# Editing an antibody Fv against chorismate mutase

The target is chorismate mutase from Sphingomonadaceae: MTDQTLAELERIRKDIESLDHDIVALVARRLDLCRAVAPLKMSAGLEAHIPHRVQLVIDRWMSHAVERGINPELMRSICGQIIAEGETLQIEKMQQAESSS

The starting Fv, numbered sequentially along each chain, is: VH: DVQLQESGPSLVKPSQTLSLTCSVTGDSITSGLLSWIRKFPGNRLEYMGYVNFEDRTNYNPSLKSRISITRDTSKNQYYLDLNSVTTEDTATYYCANILNSYWGQGTLVTVSA VL: DIVLTQSPATLSVTPGNSVSLSCRASQSVSTVLHWYQQKSHESPRLLIKYASTRHSGIPSRFSGSGSGTDFTLSINSVETEDFGMYFCQQLGYSHLTFGGGTKLEIK

Every structure here, and every gain or loss in binding, comes from computation rather than measurement.

## Variant 1

The edit is VH Gly32 to Asn, in CDR-H1. The starting design has no reliable placement on the target, so the glycine has no assignable contacts. Here's what the edit is predicted to do: it raises affinity. Asn32 grazes target Asp59, and replacing a flexible glycine may steady the loop. This becomes the parent sequence.

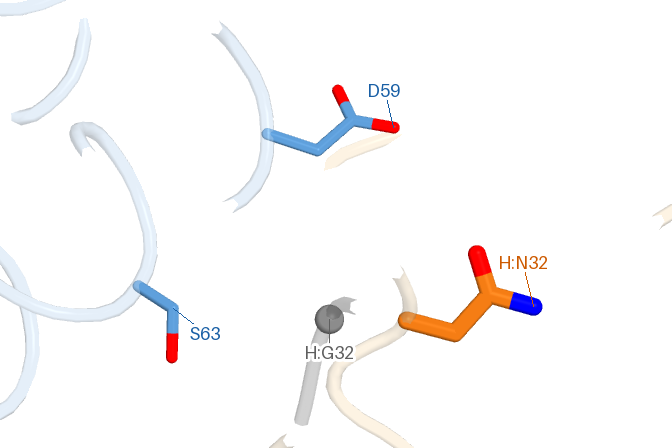
VH Gly32 to Asn near target Asp59 and Ser63, with the old side chain gray, the new one orange and target residues blue. Throughout, dashed lines are the polar contacts of just the one model drawn; the text follows the consensus of the predictions, so the two can differ.

## Variant 2

VH Ser31, resting on target Leu56, goes to Ile. Its CDR-H1 neighbor Leu33, against target Ser63 and Val66, goes to Tyr. In CDR-L3, VL Tyr93, brushing target Gly69, goes to Trp. The model's output is severely impaired binding. No dependable pose remains. All three side chains grow, so crowding is plausible, but none can be singled out. The parent stays.

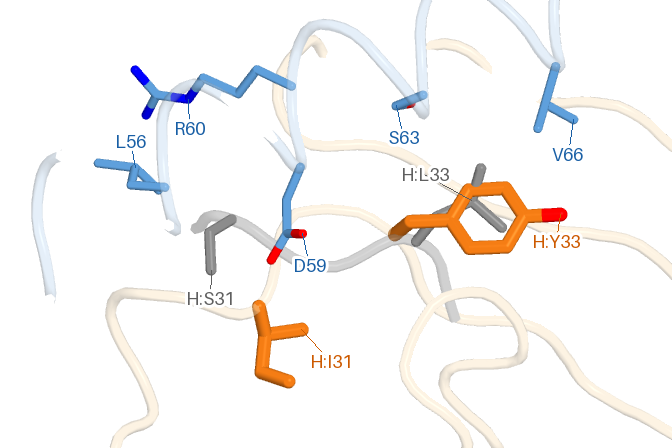
VH Leu33 to Tyr and Ser31 to Ile, with target Leu56, Ser63 and Val66.

## Variant 3

VH Leu99 in CDR-H3, lying against target Met62 and Pro72, goes to Ile. In CDR-L3, VL Gly92 goes to Leu and Ser94 to Asn; neither has a consistent contact beforehand. If you make these edits, predicted binding goes up.

VH Ile99 meets target Met62, Ser63 and Val66. VL Leu92 settles against target Ile70, and Asn94 skims target Val66 and Glu67. Added hydrophobic contact could explain the shared gain, and all three edits carry forward.

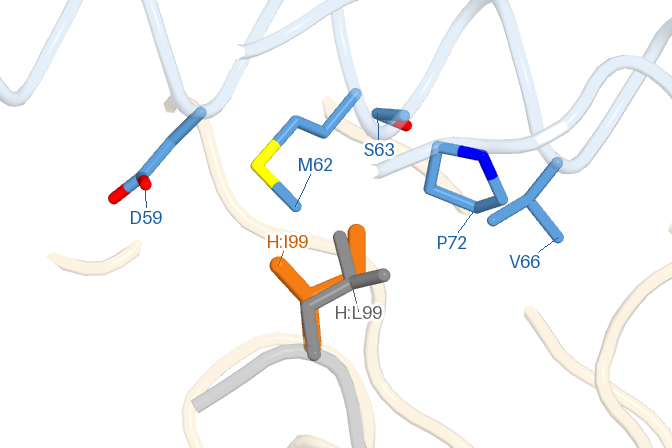
VH Leu99 to Ile, with target Met62, Ser63, Val66 and Pro72.

## Variant 4

VL Tyr50 in CDR-L2, which sits against target Pro72 and Glu73, goes to Phe. Predicted affinity worsens sharply, and the Fv loses its defined placement. Only a hydroxyl has been removed, so that group probably matters beside the charged glutamate, although no specific hydrogen bond is seen. The parent keeps Tyr.

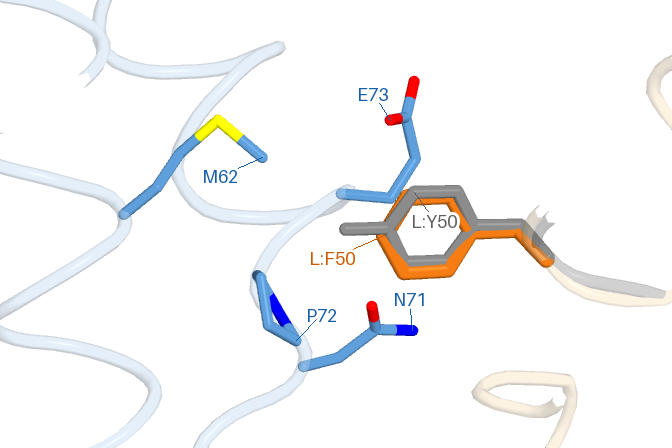
VL Tyr50 to Phe, overlaid on the parent's pose, with target Pro72 and Glu73.

## Variant 5

VH Thr30 in CDR-H1, just reaching target Arg60, goes to Asp. VH Asn52 in CDR-H2, hydrogen-bonded to target Glu67, goes to Ser. With these edits, engagement is expected to be enhanced.

Asp30 forms a salt bridge and a backbone hydrogen bond with Arg60, while Ser52 only brushes Glu67. The charge pair may outweigh the lost bond, though the edits are not tested separately. Both join the parent sequence.

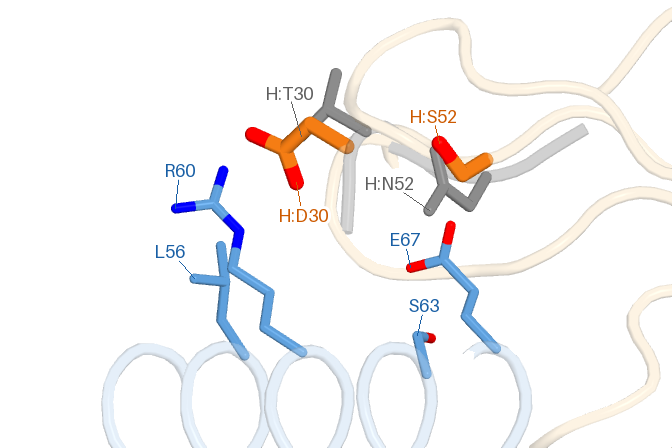
VH Thr30 to Asp and Asn52 to Ser, with target Arg60 and Glu67.

## Variant 6

VH Leu34 in CDR-H1, with no lasting target contact, goes to Trp. The modelled interface is plausibly more stable. Trp34 also stays off the target, and VH Ser31 loses a backbone hydrogen bond to target Ser63, so contacts do not explain the gain. The larger ring might support the loop from within. It is kept.

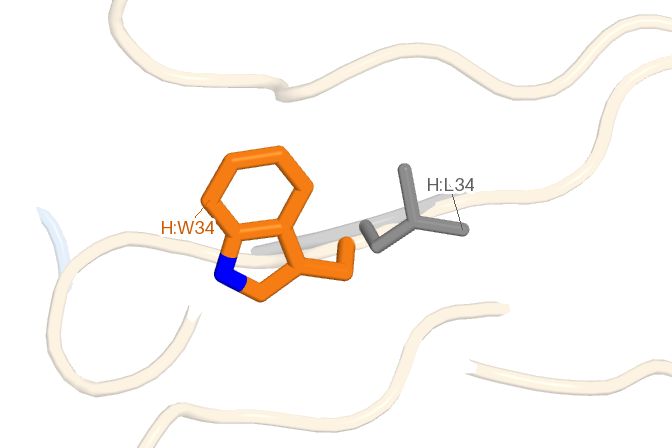
VH Leu34 to Trp, with no target residue close enough to draw.

## Variant 7

VH Asn32, lightly touching target Asp59 and Ser63, goes to Ala. VH Phe53 in CDR-H2, covering target Arg60, Ser63 and His64, goes to His. Here's what the pair does in the prediction: it lowers affinity.

Ala32 makes a backbone hydrogen bond to Ser63, VH Asn100 bonds to Asp59, and VL Leu91 closes on target Val66. However, His53 retains only Arg60, and VH Leu33 loses target Glu67. Reduced packing may outweigh the additions. Neither edit is kept.

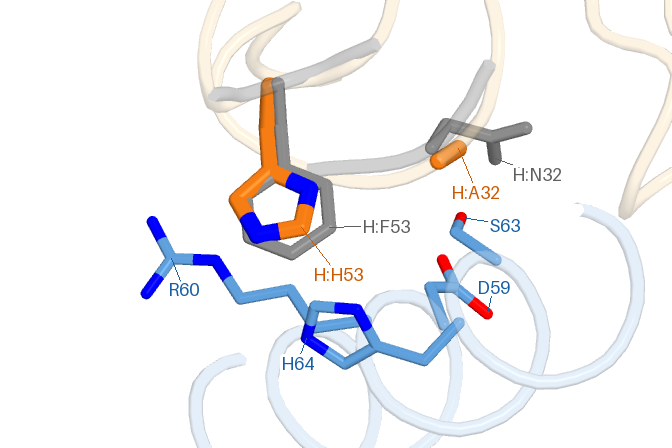
VH Phe53 to His and Asn32 to Ala, with target Arg60, Ser63 and His64.

## Variant 8

VH Asn32, beside target Asp59 and Ser63, returns to Gly. VL Leu92, on target Ile70, goes to Ser, and VL Asn94, skimming target Val66 and Glu67, goes to Gly. The model reports impaired binding.

The three contacts gained in variant 7 reappear, and Gly94 grazes target Val66 and Gly69, but Ser92 lets go of Ile70. Lost hydrophobic contact and looser loops are both possible causes. The parent stands.

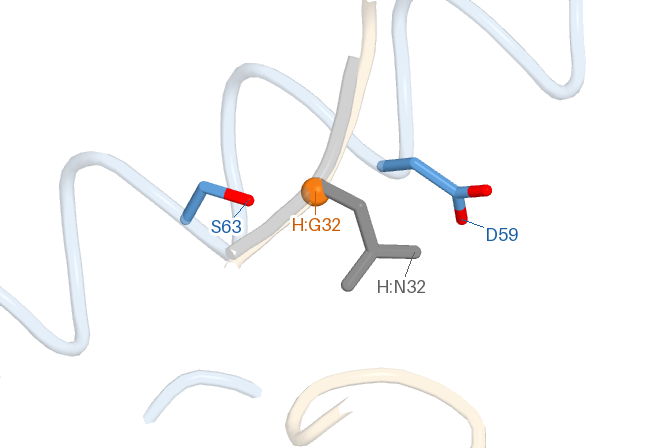
VH Asn32 to Gly, with target Asp59 and Ser63.

## Variant 9

VH Asp30, now holding target Arg60 through a backbone hydrogen bond, goes to Asn. VH Phe53, over target Arg60, Ser63 and His64, goes to Val. VH Ile99, against target Asp59, Met62 and Ser63, goes to Lys. If you make all three, computed binding drops steeply.

No trustworthy pose emerges. Removing a negative charge, losing a ring and putting a charge beside methionine could each contribute. All are discarded.

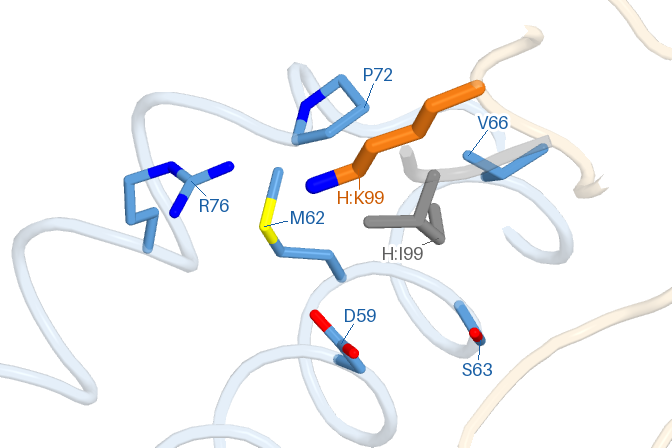
VH Ile99 to Lys, overlaid on the parent's pose, with target Asp59, Met62 and Ser63.

## Variant 10

VH Asn100 in CDR-H3, grazing target Asp59, goes to Ile. VL Tyr50, on target Pro72 and Glu73, goes to Arg. VL Asn94, near target Val66 and Glu67, goes to Asp. Predicted affinity is much worse, and the placement becomes uncertain.

Losing Tyr50 may be enough, given variant 4, though Asp94 could also repel Glu67. The parent is unchanged.

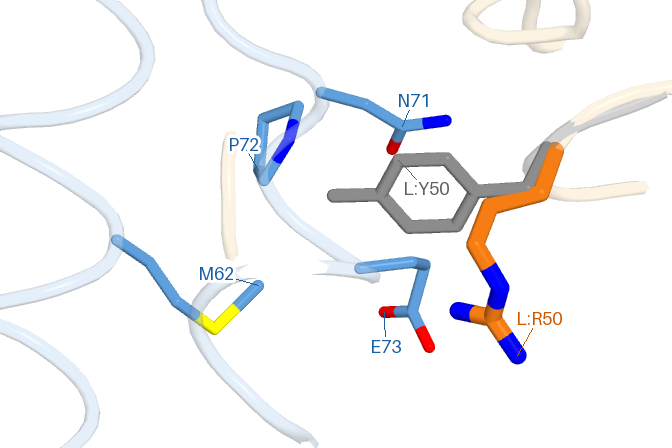
VL Tyr50 to Arg, overlaid on the parent's pose, with target Pro72 and Glu73.

## Variant 11

VH Asp30, bonded to target Arg60, goes to Asn. VH Arg56 in CDR-H2, salt-bridged to target Glu67, goes to Pro. Engagement is expected to be badly impaired. The model finds no settled pose. Both edits remove a charge complementary to the target, and proline may also distort the loop. Neither carries forward.

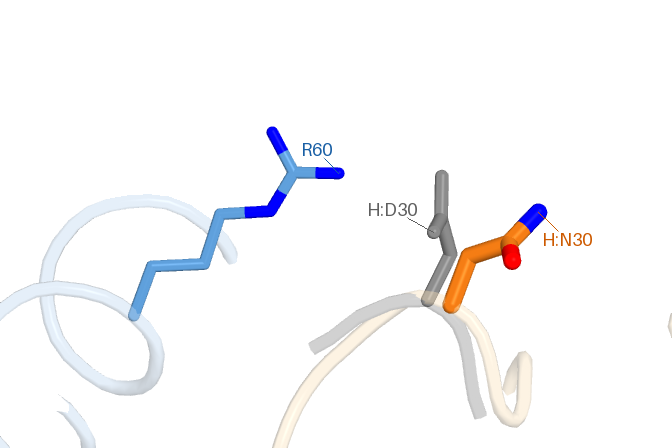
VH Asp30 to Asn, overlaid on the parent's pose, with target Arg60.

## Variant 12

VH Tyr50 in CDR-H2, against target Glu67, goes to His. VH Ile99, on target Asp59, Met62 and Ser63, goes to Thr. VL Tyr50, on target Pro72 and Glu73, goes to Phe. The modelled interface looks far less stable, with no reliable placement.

The VL edit is already damaging alone, so this says little about the two VH edits. The parent remains.

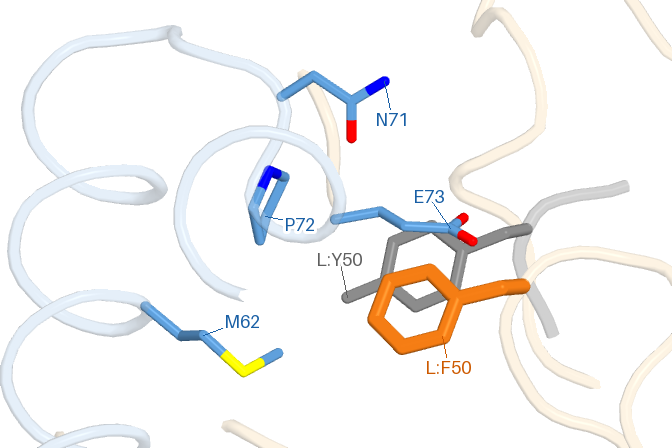
VL Tyr50 to Phe, with target Pro72 and Glu73.

## Variant 13

VH Asn32, brushing target Asp59 and Ser63, goes to Arg. VH Leu33, spanning target Ser63, Val66 and Glu67, goes to Ile. Here's what these edits are predicted to do: they lower affinity greatly.

Arg32 forms a salt bridge with Asp59, and VH Asp27 no longer sits close to that like charge. Yet Ile33 loses Glu67 and VH Ile99 loses Asp59. Disturbed packing may cost more than the electrostatics return. Both edits are dropped.

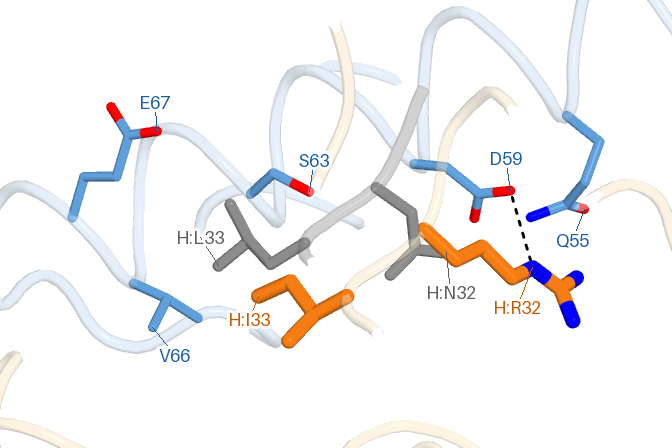
VH Leu33 to Ile and Asn32 to Arg, with target Asp59, Ser63, Val66 and Glu67.

## Variant 14

VH Ile29 in CDR-H1, with no regular target contact, goes to Met. VL Leu91 in CDR-L3, just touching target Val66, goes to Ile. The model predicts improved binding.

Met29 stays off the target, while Ile91 lightly touches Val66 and target Pro72. VH Ser31 gains contact with target Asp59, and the like-charge approach between VH Asp27 and Asp59 disappears. A subtle reseating of the loops may be responsible. Both edits enter the parent sequence.

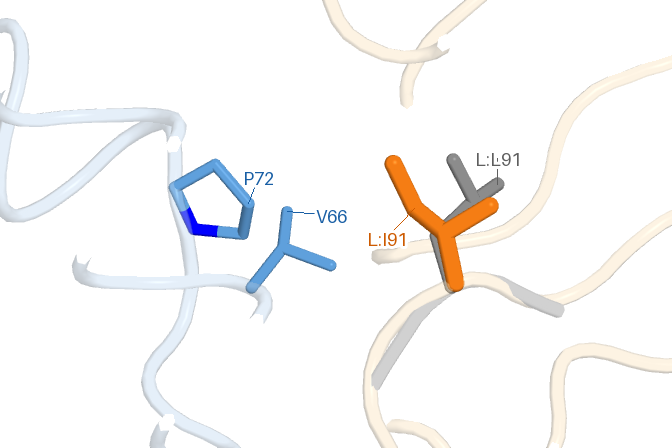
VL Leu91 to Ile, with target Val66 and Pro72.

## Variant 15

VH Ser31, against target Asp59 and Arg60, goes to Leu. VL Tyr93, brushing target Gly69, goes to Phe. If you make these edits, predicted binding falls a long way.

Leu31 lies on target Leu56 and Arg60, VH Asp30 loses its backbone hydrogen bond to Arg60, and Phe93 has no steady contact. Bulk at VH 31 may displace the loop, but the lost VL hydroxyl could matter too. The parent is retained.

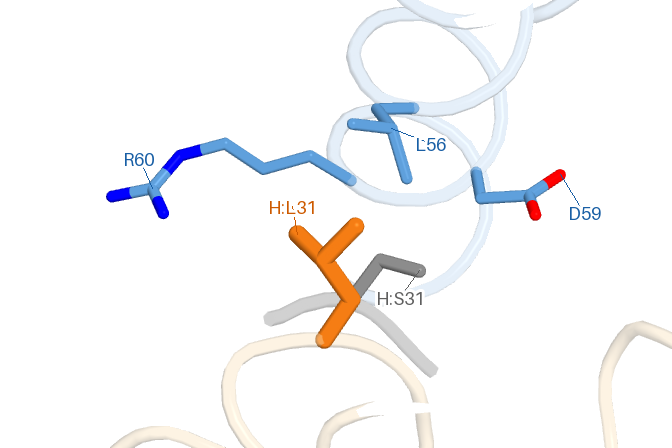
VH Ser31 to Leu, with target Leu56, Asp59 and Arg60.

## The resulting design

Variant 14 is the best overall, with a confidently modelled interface and far better predicted binding than the start: VH: DVQLQESGPSLVKPSQTLSLTCSVTGDSMDSNLWSWIRKFPGNRLEYMGYVSFEDRTNYNPSLKSRISITRDTSKNQYYLDLNSVTTEDTATYYCANIINSYWGQGTLVTVSA VL: DIVLTQSPATLSVTPGNSVSLSCRASQSVSTVLHWYQQKSHESPRLLIKYASTRHSGIPSRFSGSGSGTDFTLSINSVETEDFGMYFCQQILYNHLTFGGGTKLEIK

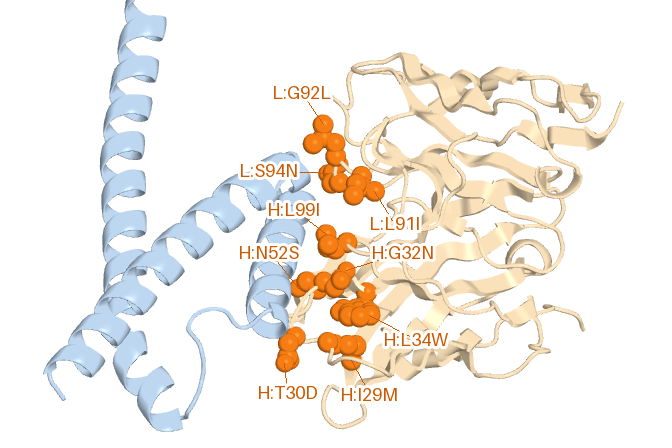
The final complex, with the target pale blue, the binder pale orange and side chains that differ from the start as orange spheres.

## What this target wants

Along the target helix, the predictions favor complementary charges: VH Asp30 near target Arg60, and VH Arg56 paired with target Glu67. They also favor hydrophobic or aromatic side chains, with VH Ile99 on target Met62, VH Leu33 on Val66, VH Phe53 on His64 and VH Tyr50 on Glu67. VH 31 appears best kept small, and Asn suits VH 32, ending with a backbone hydrogen bond to target Ser63.

Around the adjoining target loop, they favor VL Leu92 on Ile70, VL Val32 against Asn71 and Pro72, and especially VL Tyr50, hydroxyl intact, on Pro72 and Glu73. Away from the interface, VH Trp34 is favored too.

The predictions argue against replacing VL Tyr50 and, less directly because those edits come in groups, against enlarging VH 31, removing the complementary charges or sacrificing packing for a new polar contact.